Changing a minibinder against a pentatricopeptide repeat protein

The target was a pentatricopeptide repeat-containing protein from Acereae.

Target sequence: MLNQGVHPTTVTFNVLLDELCKSGKMDEANMLYKLMIHRGVQPNTYTYNILMDGYCLVGRIHEADKLFVSMASKGFMPNVVSYNILIDGYCNNKKVDEAMNLYREMISKGIRPDVVNYNTLLISLFNVGRVGDARKLFDEMQVNDVAS

Starting binder sequence: RRRRRLRRRRRRFFERMEEKFERYDEALASSSDSDSISEIAAELLRLWQEFMRFLYLNAREAR

The two are predicted to dock like this:
Amino acid sequence: MLNQGVHPTTVTFNVLLDELCKSGKMDEANMLYKLMIHRGVQPNTYTYNILMDGYCLVGRIHEADKLFVSMASKGFMPNVVSYNILIDGYCNNKKVDEAMNLYREMISKGIRPDVVNYNTLLISLFNVGRVGDARKLFDEMQVNDVAS
Amino acid sequence: RRRRRLRRRRRRFFERMEEKFERYDEALASSSDSDSISEIAAELLRLWQEFMRFLYLNAREAR
């Protein structure tokens, strides 16, 4: 029994899912995910991050958002990577307010944004001409970096 | 010595960003033409992207 938890079945599925998602083959990725479930191979947070990133890549941001919301109900807590994927997805789809809401949510849940999160948000704010909001976010980043 | 130089460059970069944000605010307050305001905003974006390239390259080299 000792190798079920370290058996590469979850890792193997995640590698294949990641390859399909990065190629934009979301129908195939979703079929492979269903196979993973039918075989009793347990997904992890990385599995959902891979699928979310794939949905964002092909512009299906609402599907990515649904996965993000469902992670908690399935016992998986979103992490900084989960938030960055969805924030990036919203920014790339010109939904800056939704991305900013996620930034505020991650802070309220004690998840510290990293420089990638700030970069994604700042570029998006500059591109839509919200320079005042970009300044506020830049100031928040400096307080966090200076304090640390 | 390399680490100290990197910190100094990072600090100088943040100072440049703050100066350009101040210039942006001044341009808005003085009712400068929209081309001048848009150019300062574009400079802010270019400077931020330059800083991100600097951070990315140094993180890669630190590996």
């Amino acid at each position: 029994m000792l190798n079920q938890g370290v058996h590469p079945t979850t890792v193997t599925f995640n590698v294949l899912l990641d390859e399909l998602c990065k190629s934009g083959k979301m129908d195939e990725a979703n079929m492979l995910y269903k196979l993973m479930i039918h075989r009793g191979v347990q997904p992890n947070t990385y599995t959902y991050n891979i699928l979310m990133d794939g949905y964002c890549l092909v512009g299906r941001i609402h599907e990515a958002d649904k996965l993000f919301v469902s992670m908690a109900s399935k016992g998986f807590m979103p992490n900084v990577v989960s938030y960055n994927i969805l924030i990036d997805g919203y920014c790339n789809n010109k939904k800056v307010d939704e991305a900013m809401n996620l930034y505020r949510e991650m802070i309220s849940k004690g998840i510290r944004p990293d420089v990638v999160n700030y970069n994604t948000l700042l570029i998006s704010l500059f591109n839509v001409g919200r320079v005042g909001d970009a300044r506020k976010l830049f100031d928040e980043m400096q307080v966090n970096d200076v304090a640390s | 010595r390399r680490r100290r130089r990197l910190r100094r460059r990072r600090r100088r970069f943040f100072e440049r960003m703050e100066e350009k944000f101040e210039r942006y605010d001044e341009a808005l307050a003085s009712s400068s033409d929209s081309d001048s305001i848009s150019e300062i905003a574009a400079e802010l974006l270019r400077l931020w992207q330059e800083f991100m390239r600097f951070l990315y390259l140094n993180a890669r080299e630190a590996r």

All structures and binding outcomes here are computed predictions, and none was checked by experiment.

The first candidate was D35A. My guess from the prediction is that it left binding about the same. Position 35, in the binder's second helix, had no lasting contact with the target as aspartate or alanine. The starting design remained the baseline, the best design so far and the one each new change was made in.

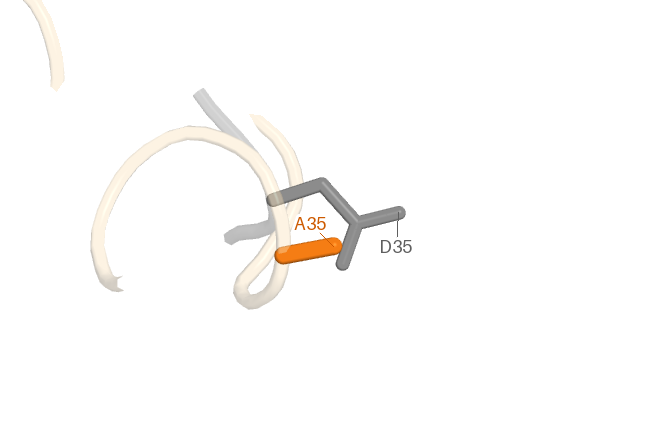
D35A is shown with the old side chain in gray and the new in orange, with no target residue (blue in other close-ups) near enough to draw. These views use one predicted model apiece and draw its polar contacts as dashes; only those that persist from model to model count as bonds in the text.

Y56M, when placed in the baseline, left predicted binding roughly where it was. The tyrosine, also in the second helix, had no regular partner, and methionine only grazed the target's V115. The binder's W48 picked up contact with the target's F126, but the change was not kept.

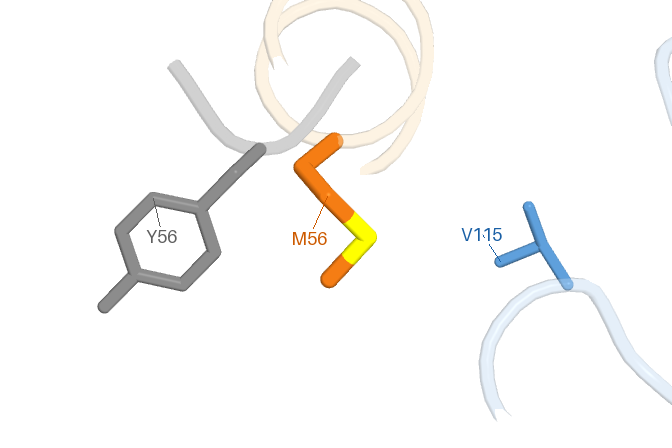
Y56M is shown beside the target's V115.

Binding-wise, the F14L+E22L variant was predicted to be essentially unchanged, and it was set aside. In the binder's first helix, F14 had rested against the target's F138, M141 and Q142, and leucine kept all but M141. Leucine at 22 gave up only a faint touch on the target's R135, so neither lost contact seemed to matter much.

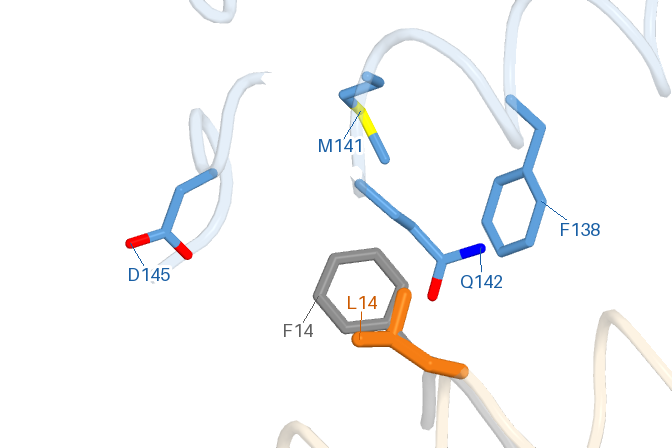
F14L is shown with the target's F138, M141, Q142 and D145.

Next came E22D, which I would guess from the model strengthened binding. Where glutamate had only brushed the target's R135, aspartate formed a salt bridge with it. Both are negative, so the shorter side chain probably just placed its charge better. D22 joined the baseline.

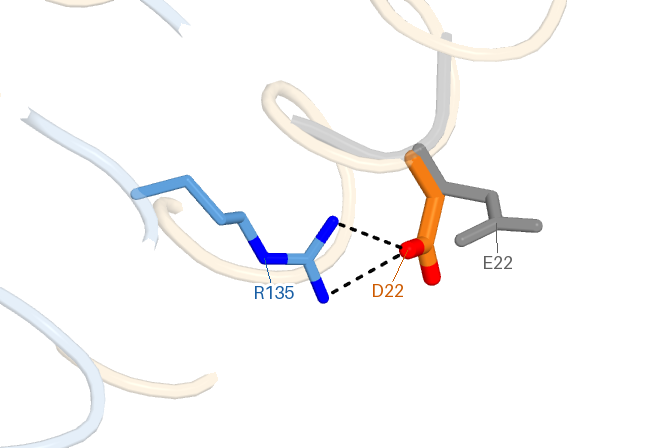
E22D is shown beside the target's R135.

Putting F21Y into that baseline shifted predicted binding sharply for the worse. F21, in the binder's first helix, had been nestled among the target's F126, V131, A134, R135 and F138. The tyrosine variant could not be placed reliably on the target, leaving no new contacts to inspect. Its hydroxyl may have found neither room nor a hydrogen-bond partner in this largely nonpolar pocket.

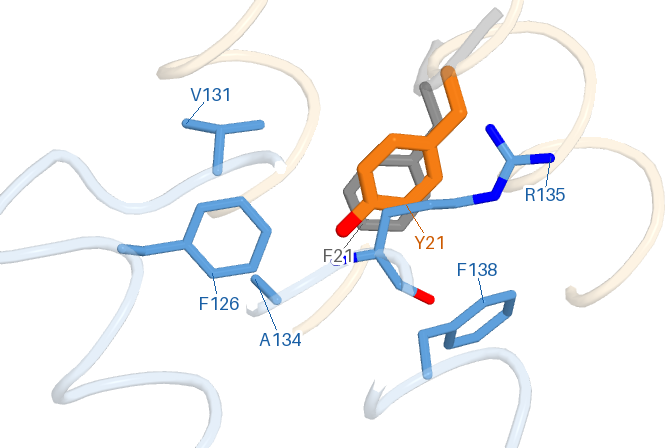
F21Y is shown with the target's F126, V131, A134, R135 and F138.

In computed binding, the F21V variant was badly impaired, and it too lacked a dependable bound structure. Valine is hydrophobic but short and branched near the backbone, so it probably could not fill the space the ring had occupied. F21 stayed.

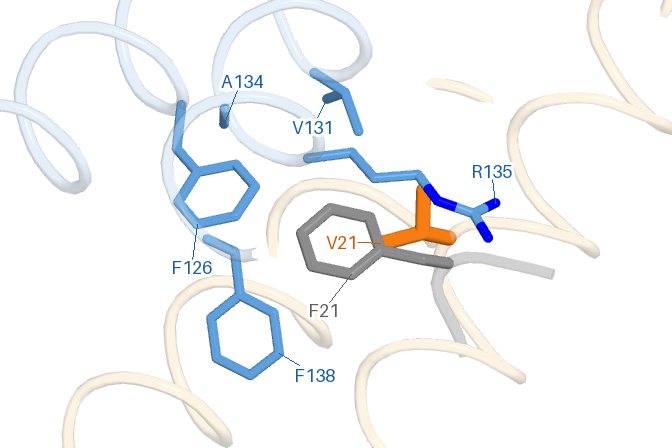
F21V is shown among the target's F126, V131, A134, R135 and F138.

My reading of the prediction is that M52G weakened binding. M52, in the binder's second helix, had lain against the target's V115 and N119, while glycine hardly reached N119. Other contacts shifted too: the binder's L55 met the target's V115, and its F51 left the target's A147. Lost packing and glycine's tendency to loosen helices could both have contributed, and the change was dropped.

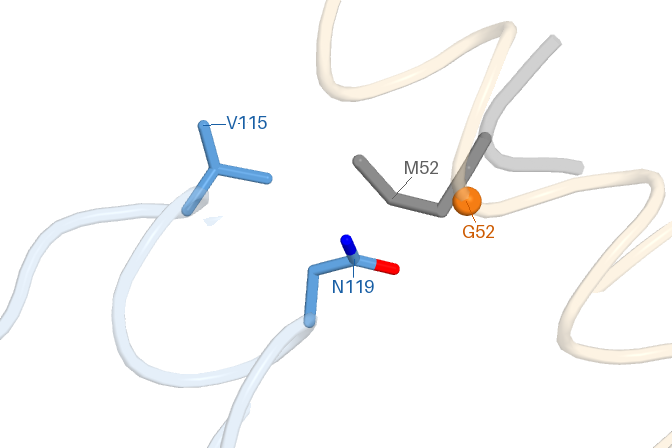
M52G is shown with the target's V115 and N119.

D22Y, once in the baseline, moved modelled binding far in the unfavorable direction, with no trustworthy placement on the target. Tyrosine could not preserve the salt bridge to the target's R135. Yet earlier designs with glutamate or leucine here had managed without that bridge, so its loss does not explain the size of the drop. D22 was retained.

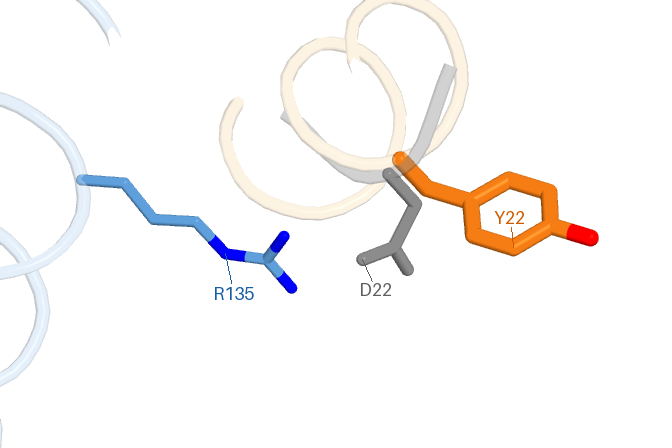
D22Y is shown next to the target's R135.

For binding, D25E+F51A+L55G was predicted to be about level with the baseline. Glutamate at the binder's position 25 preserved the salt bridge to the target's R135 and also leaned against it. Trimming the second helix removed F51's contact with the target's A147 and L55's light touch on its V115, while the binder's F13 reached the target's F138. The conserved charge may explain the tolerance, but none of these changes was kept.

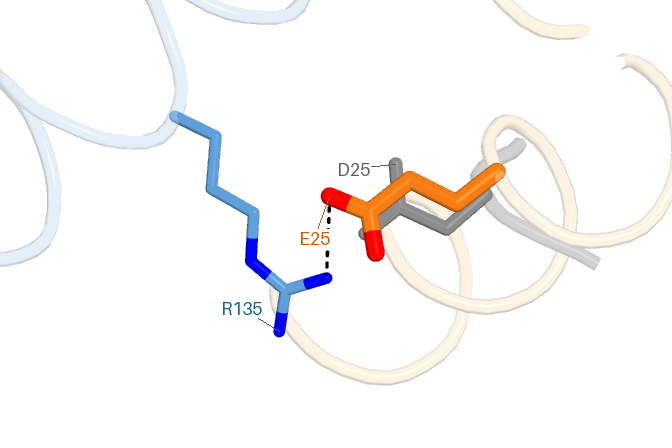
D25E is shown with the target's R135.

My guess for F21L, going by the model, is that it greatly weakened binding. No reliable complex emerged, and the baseline stood. With tyrosine, valine and leucine all faring badly, the pocket between the target's F126 and F138 appeared to need a flat, fully nonpolar ring.

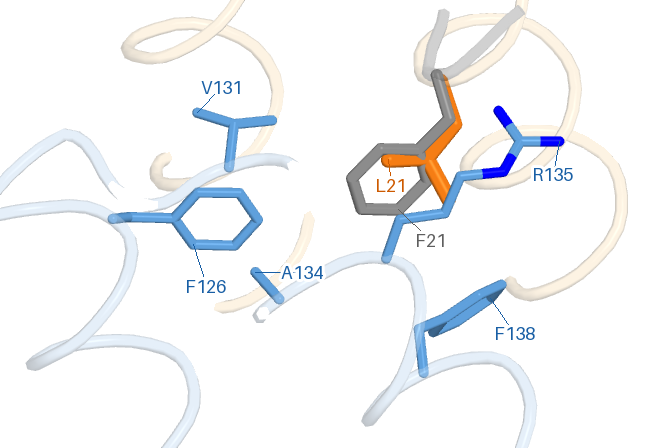
F21L is shown with the target's F126, V131, A134, R135 and F138.

W48M, introduced into the baseline, shifted predicted binding unfavorably. This tryptophan in the binder's second helix had hydrogen-bonded to the target's N119 and pressed against N119, L122, F138 and M141. Methionine reached the target's L122, F126 and F138 but lost that hydrogen bond. Bonds from the binder's R10 and E18 to the target's A147 backbone and Q142, respectively, also vanished. W48 stayed, its advantage probably lying in a broad ring that also carries a polar NH.

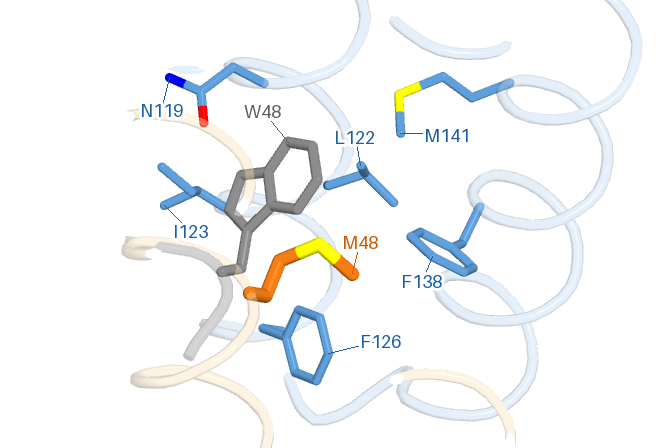
W48M is shown with the target's N119, L122, I123, F126, F138 and M141.

Binding-wise, R10W+W48F was severely impaired in the prediction, which gave no credible bound arrangement. The changes removed the arginine that had bonded to the backbone of the target's A147 and the ring NH suited to its N119. Either could have been responsible, and both were discarded.

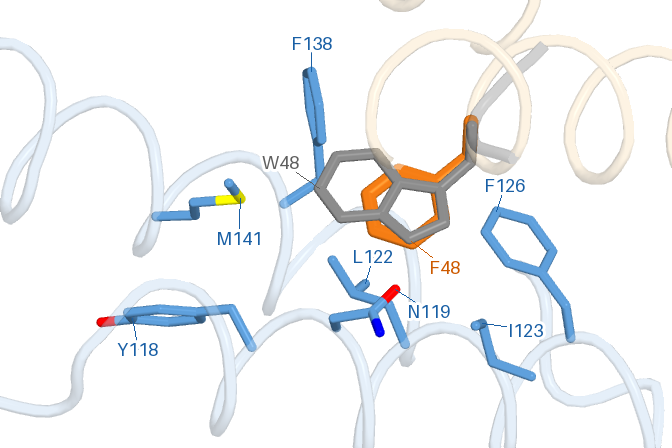
W48F is shown with the target's Y118, N119, L122, I123, F126, F138 and M141.

I took the prediction for A41T to mean stronger binding. Alanine, in the binder's second helix, had only skimmed the target's V131, whereas the larger threonine settled against it, perhaps closing a small gap. The binder's E18 also gained a salt bridge to the target's R135, though it came near the like-charged D139, and the binder's F14 and F51 lost touch with the target's A147. T41 was carried forward alongside D22.

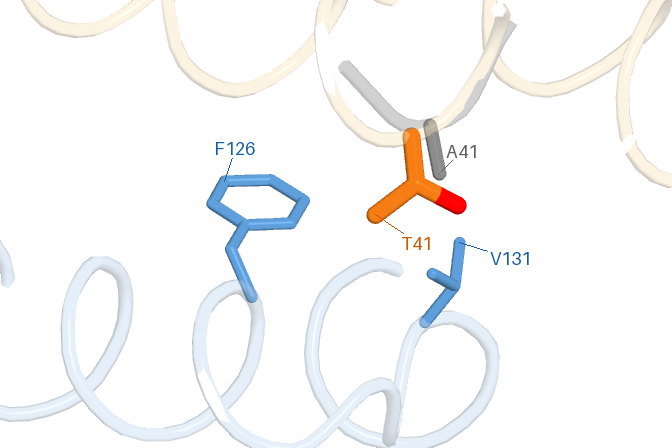
A41T is shown beside the target's F126 and V131.

Adding F14K+Y24R+L44V to the baseline made computed binding much worse and left the binder's position uncertain. Beforehand, the binder's F14 had covered the target's F138, M141 and Q142, its Y24 the target's V131, and its L44 the target's F126. Swapping rings for positive charges and shortening the leucine plausibly eroded hydrophobic packing, but no single change could be blamed. None was kept.

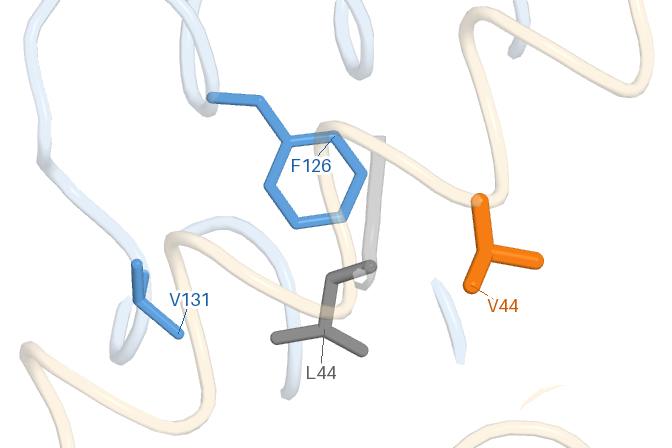
L44V is shown with the target's F126 and V131, with the variant laid onto the earlier design's pose.

As for D25N, its predicted binding was impaired. Asparagine is close to aspartate in size but uncharged, and it lost the salt bridge to the target's R135 without finding another partner. The binder's E18 lost its bridge to that arginine as well. Together with the earlier tolerance of glutamate, this suggested that negative charge was what mattered at 25, and D25 remained.

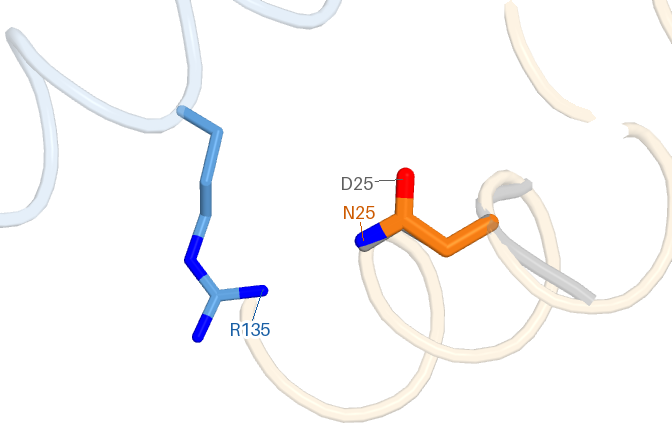
D25N is shown beside the target's R135.

My guess, based on the model, is that F14R+Q49K+A62L strengthened binding. Arginine at the binder's position 14 kept contact with the target's F138 and Q142 but not M141. Lysine at 49 just reached the target's I123, where glutamine had no consistent partner, and position 62 stayed clear of the target. The binder's F51 also came to rest on the target's F138. These modest shifts did not clearly explain the gain, and all three changes entered the baseline together.

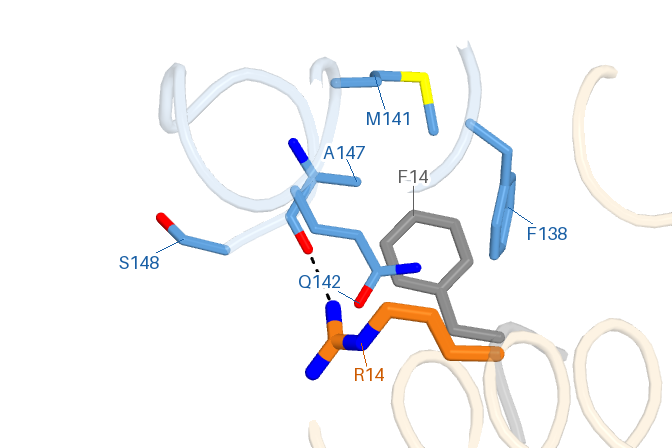
F14R is shown with the target's F138, M141, Q142, A147 and S148.

Y24F+L45Q+F51A, when placed in this baseline, lowered predicted binding. Phenylalanine at the binder's position 24 still met the target's V131. Glutamine at 45 kept the target's F126 and hydrogen-bonded to N127 but gave up I123, while alanine at 51 lost the target's F138. The binder's W48 also traded contact with the target's F126 for I123. The new hydrogen bond may not have repaid the lost nonpolar packing, though the changes could not be separated, and the set was dropped.

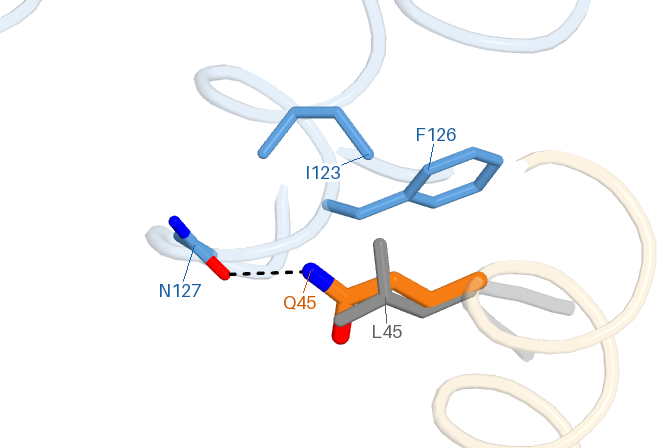
L45Q is shown with the target's I123, F126 and N127.

In modelled binding, the E18Y+M52A variant was improved, and it became the baseline. The binder's E18 had sat near the target's D139, negative beside negative. Tyrosine instead hydrogen-bonded to D139 and lay against the target's F138. Alanine at 52 kept the target's N119 but lost V115, while the binder's K49, L55 and Y56 closed onto the target's I123, V115 and V116, respectively, and its R14 left the target's F138. Relief of repulsion is a plausible reason, and alanine supports a helix better than glycine, but neither change was tested alone.

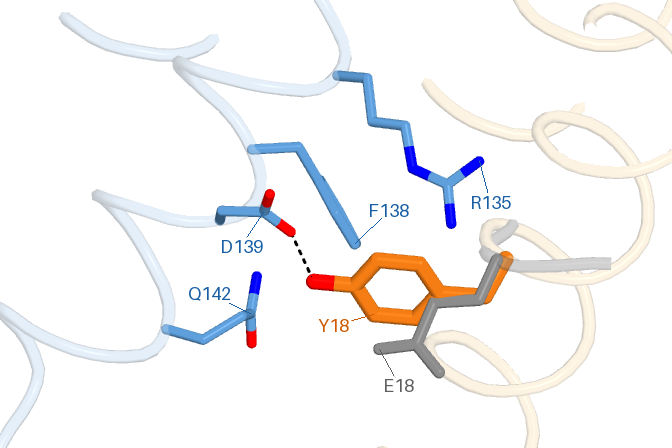
E18Y is shown with the target's R135, F138, D139 and Q142.

That candidate was the best overall. It carried F14R+E18Y+E22D+A41T+Q49K+M52A+A62L, had a confidently modelled interface, and was predicted to bind far better than the start.

Final binder sequence: RRRRRLRRRRRRFRERMYEKFDRYDEALASSSDSDSISEITAELLRLWKEFARFLYLNARELR

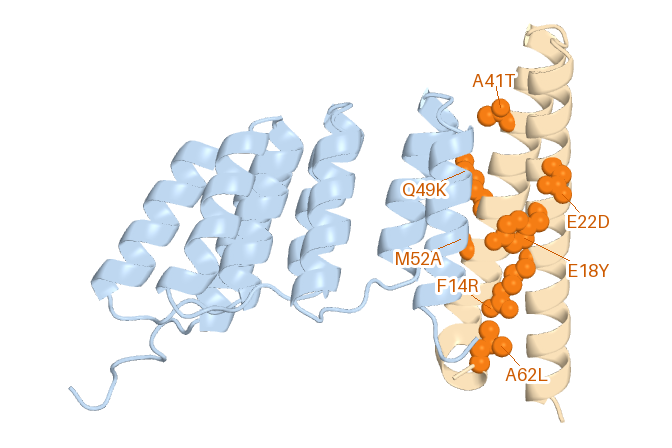
The final complex is shown with the target in pale blue, the binder in pale orange and the side chains that differ from the start as orange spheres.

The predictions favored a binder built around two aromatic anchors: phenylalanine at 21, in the pocket lined by the target's F126, V131, A134, R135 and F138, and tryptophan at 48, spanning the target's L122, F126, F138 and M141 while hydrogen-bonding to N119. Around them, the binder's M17, Y24, L44, L45 and F51 covered nonpolar surface, and threonine at 41 did better than alanine beside the target's V131. The target's R135 was best met by aspartate at 22 and a negative charge at 25. Tyrosine at 18, facing the target's D139, and arginine at 14, facing its Q142, were favored only as parts of combined changes.

The predictions argued against replacing F21 or W48, even with similar residues, and against tyrosine at 22, a neutral amide at 25 or glycine at 52. Less certainly, they also discouraged shrinking several of the surrounding hydrophobic side chains, or making them polar, at once.